# A Nanobody on a RelE/ParE Family Toxin: A Case Study in Interface Chemistry

The target is a toxin of the RelE/ParE family, from a type II toxin-antitoxin system of Cyanophyceae; the chain shown may be one domain of a larger protein. Toxins of this family are normally held in check by a partner antitoxin protein.

Target sequence: MTHRILITPLANQDIDAHVNYLRVYNEKAAFRLFDAIRLTLTQIAKIPKIGVSYPLQNSRLAGLRKWPVKDFSNYIIFYLEKPEQIEVVRILHGARDVRFVLENDSSLD

The binder is a nanobody, a single antibody domain that meets its target mainly through three loops, CDR1, CDR2 and CDR3. Residues in both proteins are numbered sequentially along the chains shown, not by an antibody scheme.

Starting nanobody: EVQLVESGGGLVQAGESLRLSCAASGSLGTYYYMGWYRQPPGKQREGVAAINYSGSTEYAESVKGRFAISKANAKNTVYLQMNSLRPEDTAVYYCKVRGLLYDYWGQGTQVTVSS

Folding the sequences together gives this model.
């Protein structure tokens, strides 16, 4: 059964920032990243447990999984599986301090 | 959830201009394109103009040179400047956004062009 995907406001901002940053250097690559995010999210919706468990002390993110964007593996999708829903929490570049960012994420209140 | 609200429609005389606005509420984020569609009386909905995230535009042949689409990303708003209006432009005009995963439609705004 395919889950419905919910993209949080911060995850939307992440996508916008990544696409706009890449567009400075290569507009075609920016479009490919945007489409790769869509394709990867479709894959997660079909196979919600495909992502690797990513445990944090932040209890709001209990059950968090991570999965790299197809063909853009430095971009990592962090998501929660919920009944009939995939909640995309963040999409972060692997060069960032991902654990610090996620442990301090309060936007999901 | 994203809601689209159109405004700027009305009754005008042939040759006059109108500017339509479409504001998105909620967390829209990045998108493939924003655009305008119209449904003339008794006809199927048809595409009018579109603008993608890079700012590239496309127009229906019947409106090229008369209509101009633009956007204000900071306000999540897309505009349609309609110049040299003709009676055949009479329609309900709908805003559309093709998002990453879902399409969003406005409720429509009436444009009536009298001869």

The site on the toxin is largely helical. Its helices offer greasy side chains (I15, V19, A30, F31, F34, I37, L41) interspersed with charged and polar ones (N12, D16, N20, R23, E27, D35, R38), and the strand residues I5 and I7 add a further hydrophobic patch. A binder here must satisfy both kinds of surface.

All structures and binding outcomes below were computed; none was measured in a laboratory. Each design altered the best nanobody found up to that point, called the template, and was compared with it.

## Y53N with L100I

The first design changed two binder loops. In CDR2, Y53 lay against the toxin's V19, R23 and F31, and its side chain hydrogen-bonded to the backbone of F31. In CDR3, L100 packed against F34 and R38.

Scored against the starting nanobody, the double variant was predicted to bind better, and it became the template. The modelled pose shifted. The binder's N53 now hydrogen-bonded to the toxin's D16 and R23, while I100 settled among I7, I15, F34 and I37. T30 gained a backbone hydrogen bond to N12, and S27 lost its contacts with P9 and N12. A polar side chain among polar partners and a greasy one among greasy partners is a plausible reason, but the two substitutions were not separated.

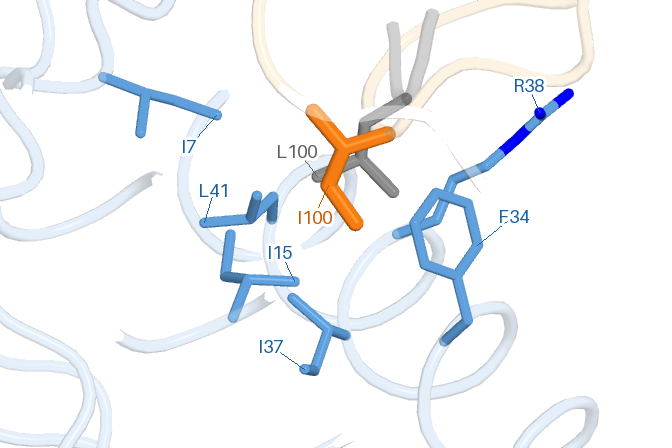
Close-up of L100I near the toxin's I7, I15, F34 and I37, with the old side chain in gray, the new one in orange and the target's residues in blue. Each close-up shows one of several predicted models, with close polar atoms joined by dashes; a bond that most other predictions lack is treated as absent in the text.

## S54H with L101Y

In the template, the binder's S54 in CDR2 made only marginal contact with the toxin's N20 and R23. L101 in CDR3 packed against I5 and I7.

With both substitutions in place, the binder was predicted to underperform the template by a wide margin, and the template stood. The model could not place this variant on the toxin with confidence, so there were no new contacts to compare. Both new side chains are larger and more polar than greasy L101 or compact S54 would suggest for their surroundings, but which one did the harm is unknown.

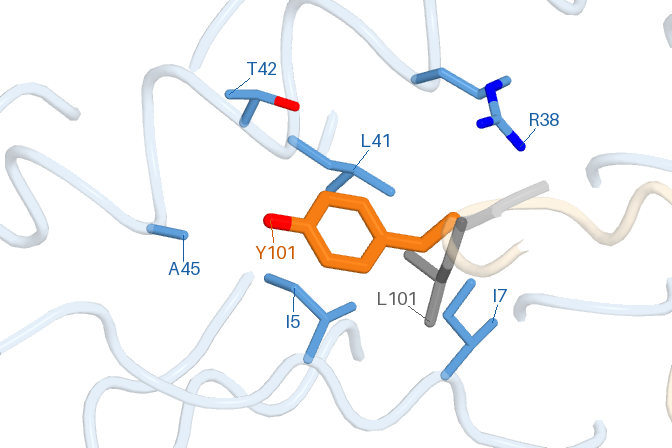
Close-up of L101Y near the toxin's I5, I7, R38 and L41.

## N53Y with L101F

Here the binder's N53, hydrogen-bonded to the toxin's D16 and R23, became tyrosine again, while L101, resting on I5 and I7, became phenylalanine.

According to the structural model, the pair greatly decreased binding to the toxin, and neither substitution was kept. No reliable pose emerged. Phenylalanine is as greasy as leucine, so any fault at position 101 would more likely lie in size or shape than in polarity; the loss of N53 may equally have been responsible.

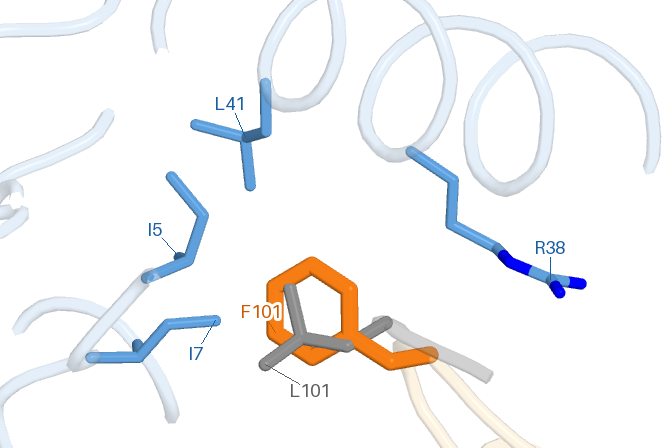
Close-up of L101F near the toxin's I5, I7, R38 and L41.

## N52Q with D103Q

The binder's N52, in CDR2, packed against the toxin's R23. D103, in CDR3, formed a salt bridge with R38.

Carrying both glutamines, the complex was predicted to be far less stable than the template's, which was retained. The variant had no trustworthy modelled pose. Glutamine is neutral, so D103Q removed the charge that had paired with R38. That is a likely contributor, though N52Q was present too and its share cannot be judged.

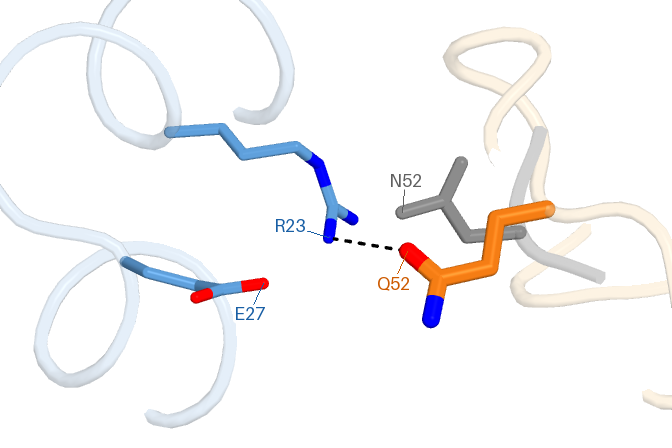
Close-up of N52Q near the toxin's R23 and E27.

## N52F

This design altered position 52 alone, replacing the asparagine that packed against the toxin's R23 with phenylalanine.

Introducing N52F into the binder was predicted to lower its affinity for the toxin, and N52 stayed. F52 still packed against R23, and the binder's I100 picked up a contact with R38. In exchange, Y32 no longer packed against R23, and N53 lost its hydrogen bond to that arginine. A larger ring beside R23 may have disturbed its other partnerships.

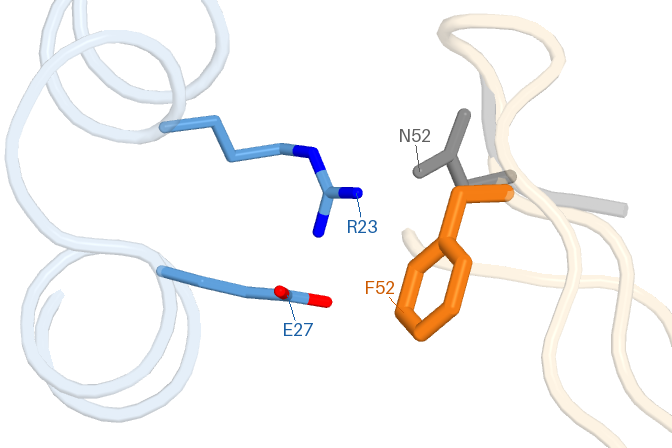
Close-up of N52F near the toxin's R23 and E27.

## T30K

T30, in the binder's CDR1, made a backbone hydrogen bond to the toxin's N12, a further hydrogen bond to D16, and packed against I15. Lysine took its place.

Scored against the template, the variant was judged a much worse binder by prediction, so T30 remained. The model offered no dependable placement. Lysine's positive charge might have been expected to suit acidic D16, but any such attraction evidently did not compensate in the model; its longer chain may simply fit poorly where compact threonine sat.

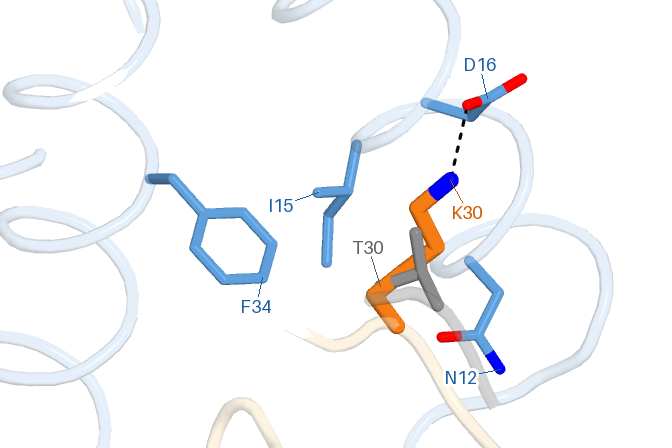
Close-up of T30K near the toxin's N12, I15, D16 and F34.

## Y102F

Y102, in CDR3, lay at the edge of the interface, with no more than a light touch on the toxin's R38. The substitution to phenylalanine removed only its hydroxyl group.

With Y102F in place, the binder was predicted to match the template, which was left unchanged. F102 kept the same slight contact with R38. The hydroxyl had made no listed hydrogen bond to the toxin, so its removal probably cost little.

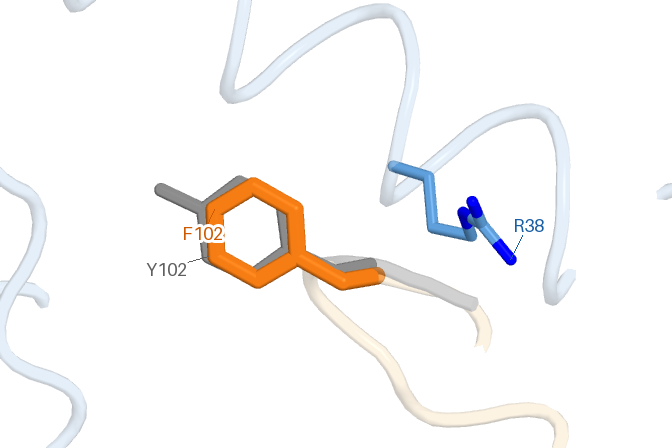
Close-up of Y102F near the toxin's R38.

## Y32G

Y32, in CDR1, was one of the binder's most connected residues. It packed against the toxin's V19, R23, A30, F31 and F34, and its side chain hydrogen-bonded to the backbone of E27 and F31. Glycine replaced it.

According to the structural model, Y32G sharply decreased binding to the toxin, and the tyrosine was kept. The variant could not be docked with confidence. Glycine has no side chain with which to cover this largely hydrophobic surface, which is the probable reason.

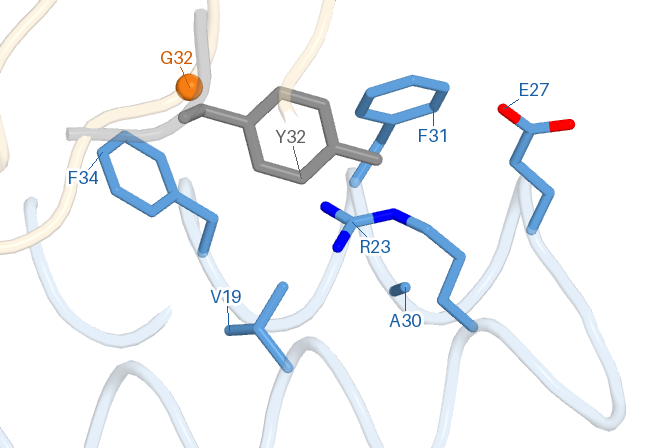
Close-up of Y32G near the toxin's V19, R23, E27, A30, F31 and F34.

## Y32I with S54A

The same tyrosine was next replaced by isoleucine, together with S54A at the CDR2 position that only skimmed the toxin's N20 and R23.

Carrying both substitutions, the complex was predicted to be about as stable as the template's, and neither was carried forward. I32 packed against only F31 and F34, and A54 against R23. Elsewhere in the binder, T30 gained a hydrogen bond to N12 and N52 one to E27, while R98 lost its contact with F31. Isoleucine is greasy enough to hold part of the phenylalanine surface, but S54A may have masked a cost or a benefit.

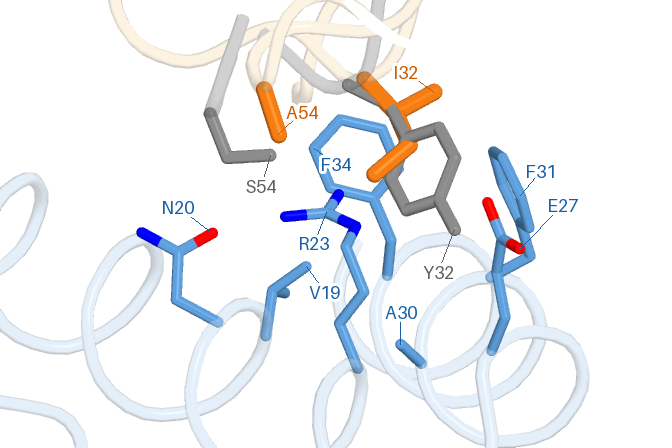
Close-up of Y32I and S54A near the toxin's V19, N20, R23, F31 and F34.

## S54F

Now position 54 was changed by itself. The serine, in peripheral contact with the toxin's N20 and R23, gave way to phenylalanine.

Introducing S54F was predicted to lower the binder's affinity for the toxin by a large amount, and S54 stayed in the template. No pose could be assigned with confidence. A bulky aromatic ring facing polar N20 and charged R23 is a poor exchange for a small side chain, and crowding is the likeliest explanation.

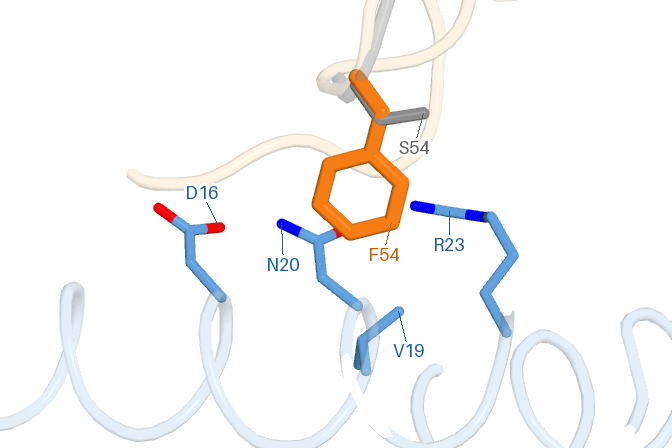
Close-up of S54F, laid onto the earlier design's pose, near the toxin's D16, V19, N20 and R23.

## I100G with Y102F

I100, in CDR3, packed against the toxin's I7, I15, F34 and I37; it became glycine. Y102, lightly touching R38, became phenylalanine in the same design.

Scored against the template, this pair was predicted to bind much worse, and it was set aside. The model lacked a confident pose. Because Y102F alone had been predicted to be neutral, suspicion falls on I100G, which strips away the side chain that filled a greasy pocket.

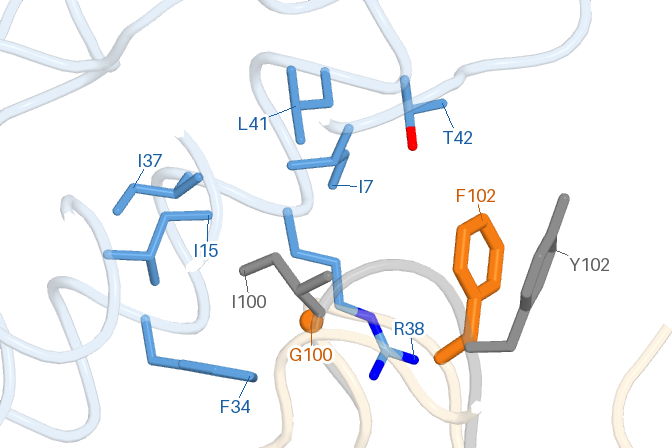
Close-up of I100G and Y102F, laid onto the earlier design's pose, near the toxin's I7, I15, F34, I37 and R38.

## Y102G

Position 102 was then changed alone, from tyrosine to glycine, removing the whole side chain beside the toxin's R38.

With Y102G in place, the binder was predicted to outbind the template, so G102 was carried forward. The listed contacts do not explain the gain: G102 still only brushed R38, just as the tyrosine had. They show merely that the large side chain had little to lose there.

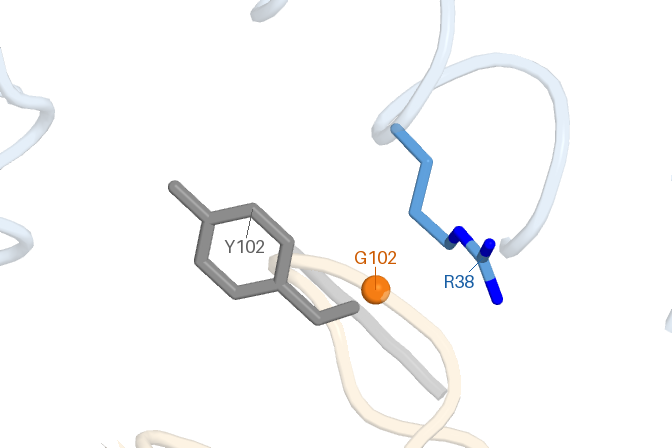
Close-up of Y102G near the toxin's R38.

## I100Y

The binder's I100, surrounded by the toxin's I7, I15, F34 and I37, was replaced by tyrosine.

According to the structural model, I100Y markedly decreased binding to the toxin, and isoleucine was retained. The variant had no reliable placement. Tyrosine is both larger than isoleucine and tipped with a polar hydroxyl, either of which could be unwelcome in a space lined by hydrophobic side chains.

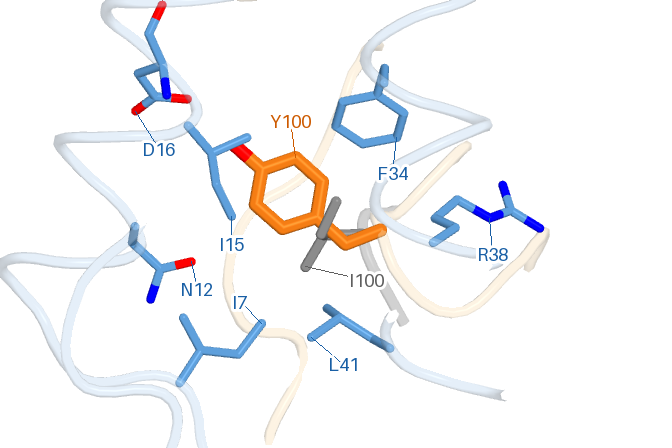
Close-up of I100Y, laid onto the earlier design's pose, near the toxin's I7, I15, F34 and R38.

## N53F with S54T

Two neighbors in CDR2 changed together. N53 had hydrogen-bonded to the toxin's D16 and R23, and S54 had sat loosely by N20 and R23.

Carrying phenylalanine and threonine there, the complex was predicted to be much less stable than the template's, which stood. Confidence in the pose was again lacking. Phenylalanine cannot form the side-chain hydrogen bonds that N53 made, a reasonable suspect, though S54T was not tested separately.

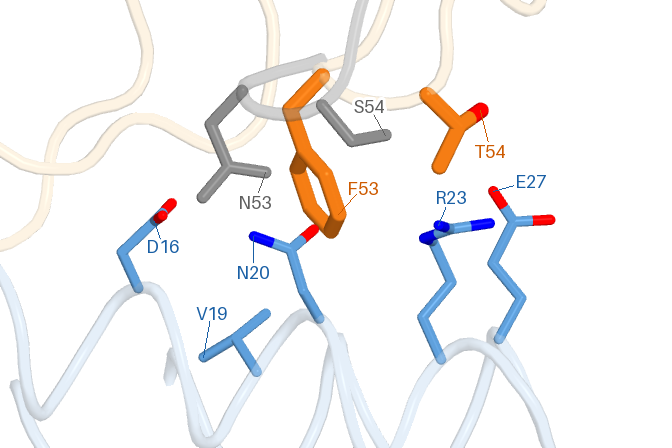
Close-up of N53F and S54T near the toxin's D16, V19, N20, R23 and E27.

## G99W with I100W

In CDR3, G99 made a backbone hydrogen bond to the toxin's R38, next to I100 in its hydrophobic pocket. Both became tryptophan.

Introducing the two tryptophans was predicted to lower the binder's affinity for the toxin severely, and the template kept G99 and I100. No confident complex was modelled. Two of the largest side chains in place of a glycine and an isoleucine probably overfilled the space, although the contributions cannot be divided.

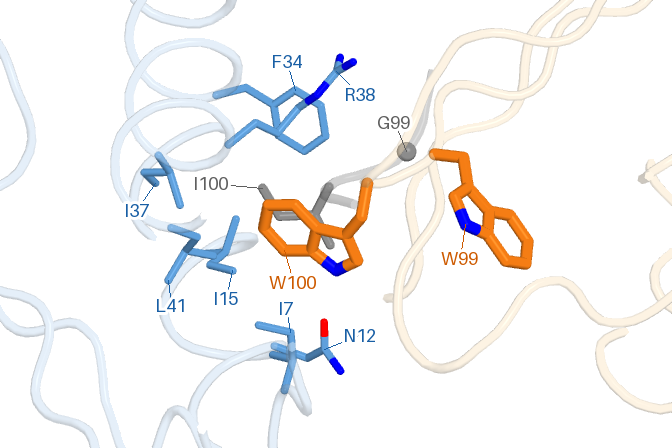
Close-up of G99W and I100W near the toxin's I7, I15, F34, I37 and R38.

## S54A

S54A now appeared alone, in the template that carried G102. The serine still made only slight contact with the toxin's N20 and R23.

Scored against the template, the variant was judged by computation to bind better, and A54 was carried forward. The contacts were unchanged, so they do not account for the gain. The serine hydroxyl had no listed hydrogen bond to the toxin to give up, which explains at most why the change was tolerated.

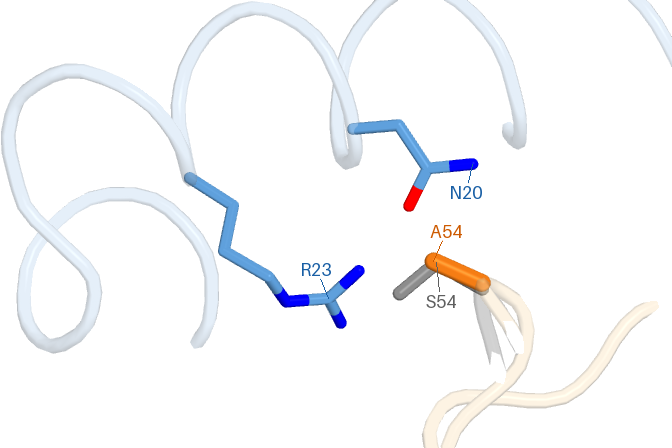
Close-up of S54A near the toxin's N20 and R23.

## T30R with N53Y

The binder's T30, bonded to the toxin's N12 and D16 and packed against N12 and I15, became arginine. N53, bonded to D16 and R23, became tyrosine.

With both in place, the binder was predicted to fall far short of the template, and both original residues stayed. The model found no dependable pose. The design replaced two compact, polar residues near D16 with much larger ones, so poor fit is a fair inference, but not one that singles out either position.

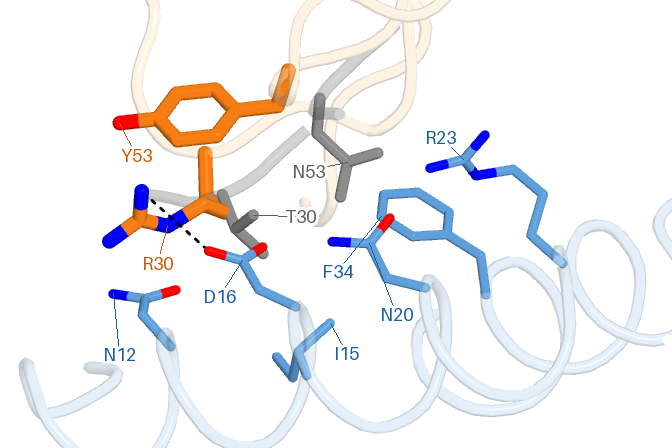
Close-up of T30R and N53Y near the toxin's N12, I15, D16, N20 and R23.

## N52F with R98K

N52F returned, this time alongside a CDR3 change. N52 packed against the toxin's R23. R98 packed against F31 and formed a salt bridge with D35, while lying close to the like-charged R38.

According to the structural model, the pair increased binding to the toxin, and F52 and K98 both entered the template. F52 packed against R23. K98 preserved the salt bridge with D35 and the proximity to R38, and touched F34 as well as F31. The binder's S56 gained a hydrogen bond to R23, while Y32 lost its bond to the E27 backbone and N53 its bond to R23. Lysine's retained positive charge suits D35. N52F alone had been predicted to be harmful in an earlier template, so its value may depend on K98 or on the other changes made since.

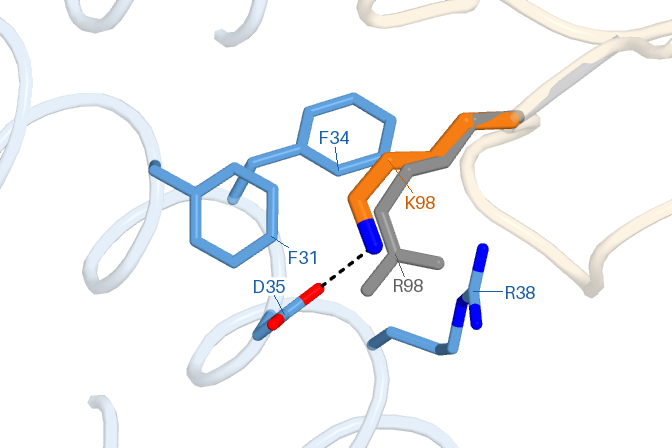
Close-up of R98K near the toxin's F31, F34, D35 and R38.

## The Resulting Nanobody

The last template was the overall best, and was predicted to bind far better than the starting nanobody. It differs by six substitutions: N52F, Y53N, S54A, R98K, L100I and Y102G. Its modelled interface is confident, though whether it binds in reality is unknown.

Final nanobody: EVQLVESGGGLVQAGESLRLSCAASGSLGTYYYMGWYRQPPGKQREGVAAIFNAGSTEYAESVKGRFAISKANAKNTVYLQMNSLRPEDTAVYYCKVKGILGDYWGQGTQVTVSS

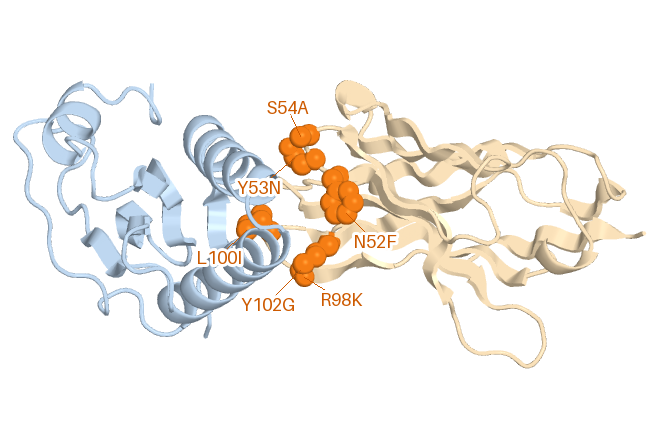
The whole final complex, with the target in pale blue, the binder in pale orange, and the side chains that differ from the start shown as orange spheres.

## What This Target Wants from a Binder

The predictions favor a greasy core flanked by well-matched polar contacts. At the center, binder position 100 favors a mid-sized hydrophobic side chain: isoleucine packs among the toxin's I7, I15, F34 and I37. Tyrosine there was predicted to be very costly, as were glycine and tryptophan in paired designs. Beside it, L101 covers I5 and I7; aromatic replacements fared badly, but only in company with other changes.

Position 32 calls for a side chain that can cover F31 and F34. Tyrosine does so in the final model, isoleucine seemed adequate when paired with S54A, and glycine was predicted to fail.

Around this core, the predictions favor compact, polar residues near D16. T30 bonds to N12 and D16, and lysine in its place was strongly disfavored. N53 bonds to D16 and N20 in the final model; aromatic residues there did poorly in every design after the first, though never alone. Position 54 favors something small, with alanine predicted to be better than serine and phenylalanine much worse.

Charge should be matched to the toxin's. A positive residue at 98 pairs with D35, and a negative one at 103 pairs with R38, although the loss of D103 was tested only alongside N52Q. E58 forms a salt bridge with R23 in the final model, but was never varied. F52 also packs on R23, with a benefit that appears to depend on context. At position 102, the predictions favor glycine for reasons the contacts do not reveal.

What to avoid, then, is bulk at positions 54 and 100, an empty space at position 32, and a long, positively charged side chain at position 30. Aromatic residues are not unwelcome everywhere: Y32 and F52 both belong to the best predicted interface. Their value depends on where they land.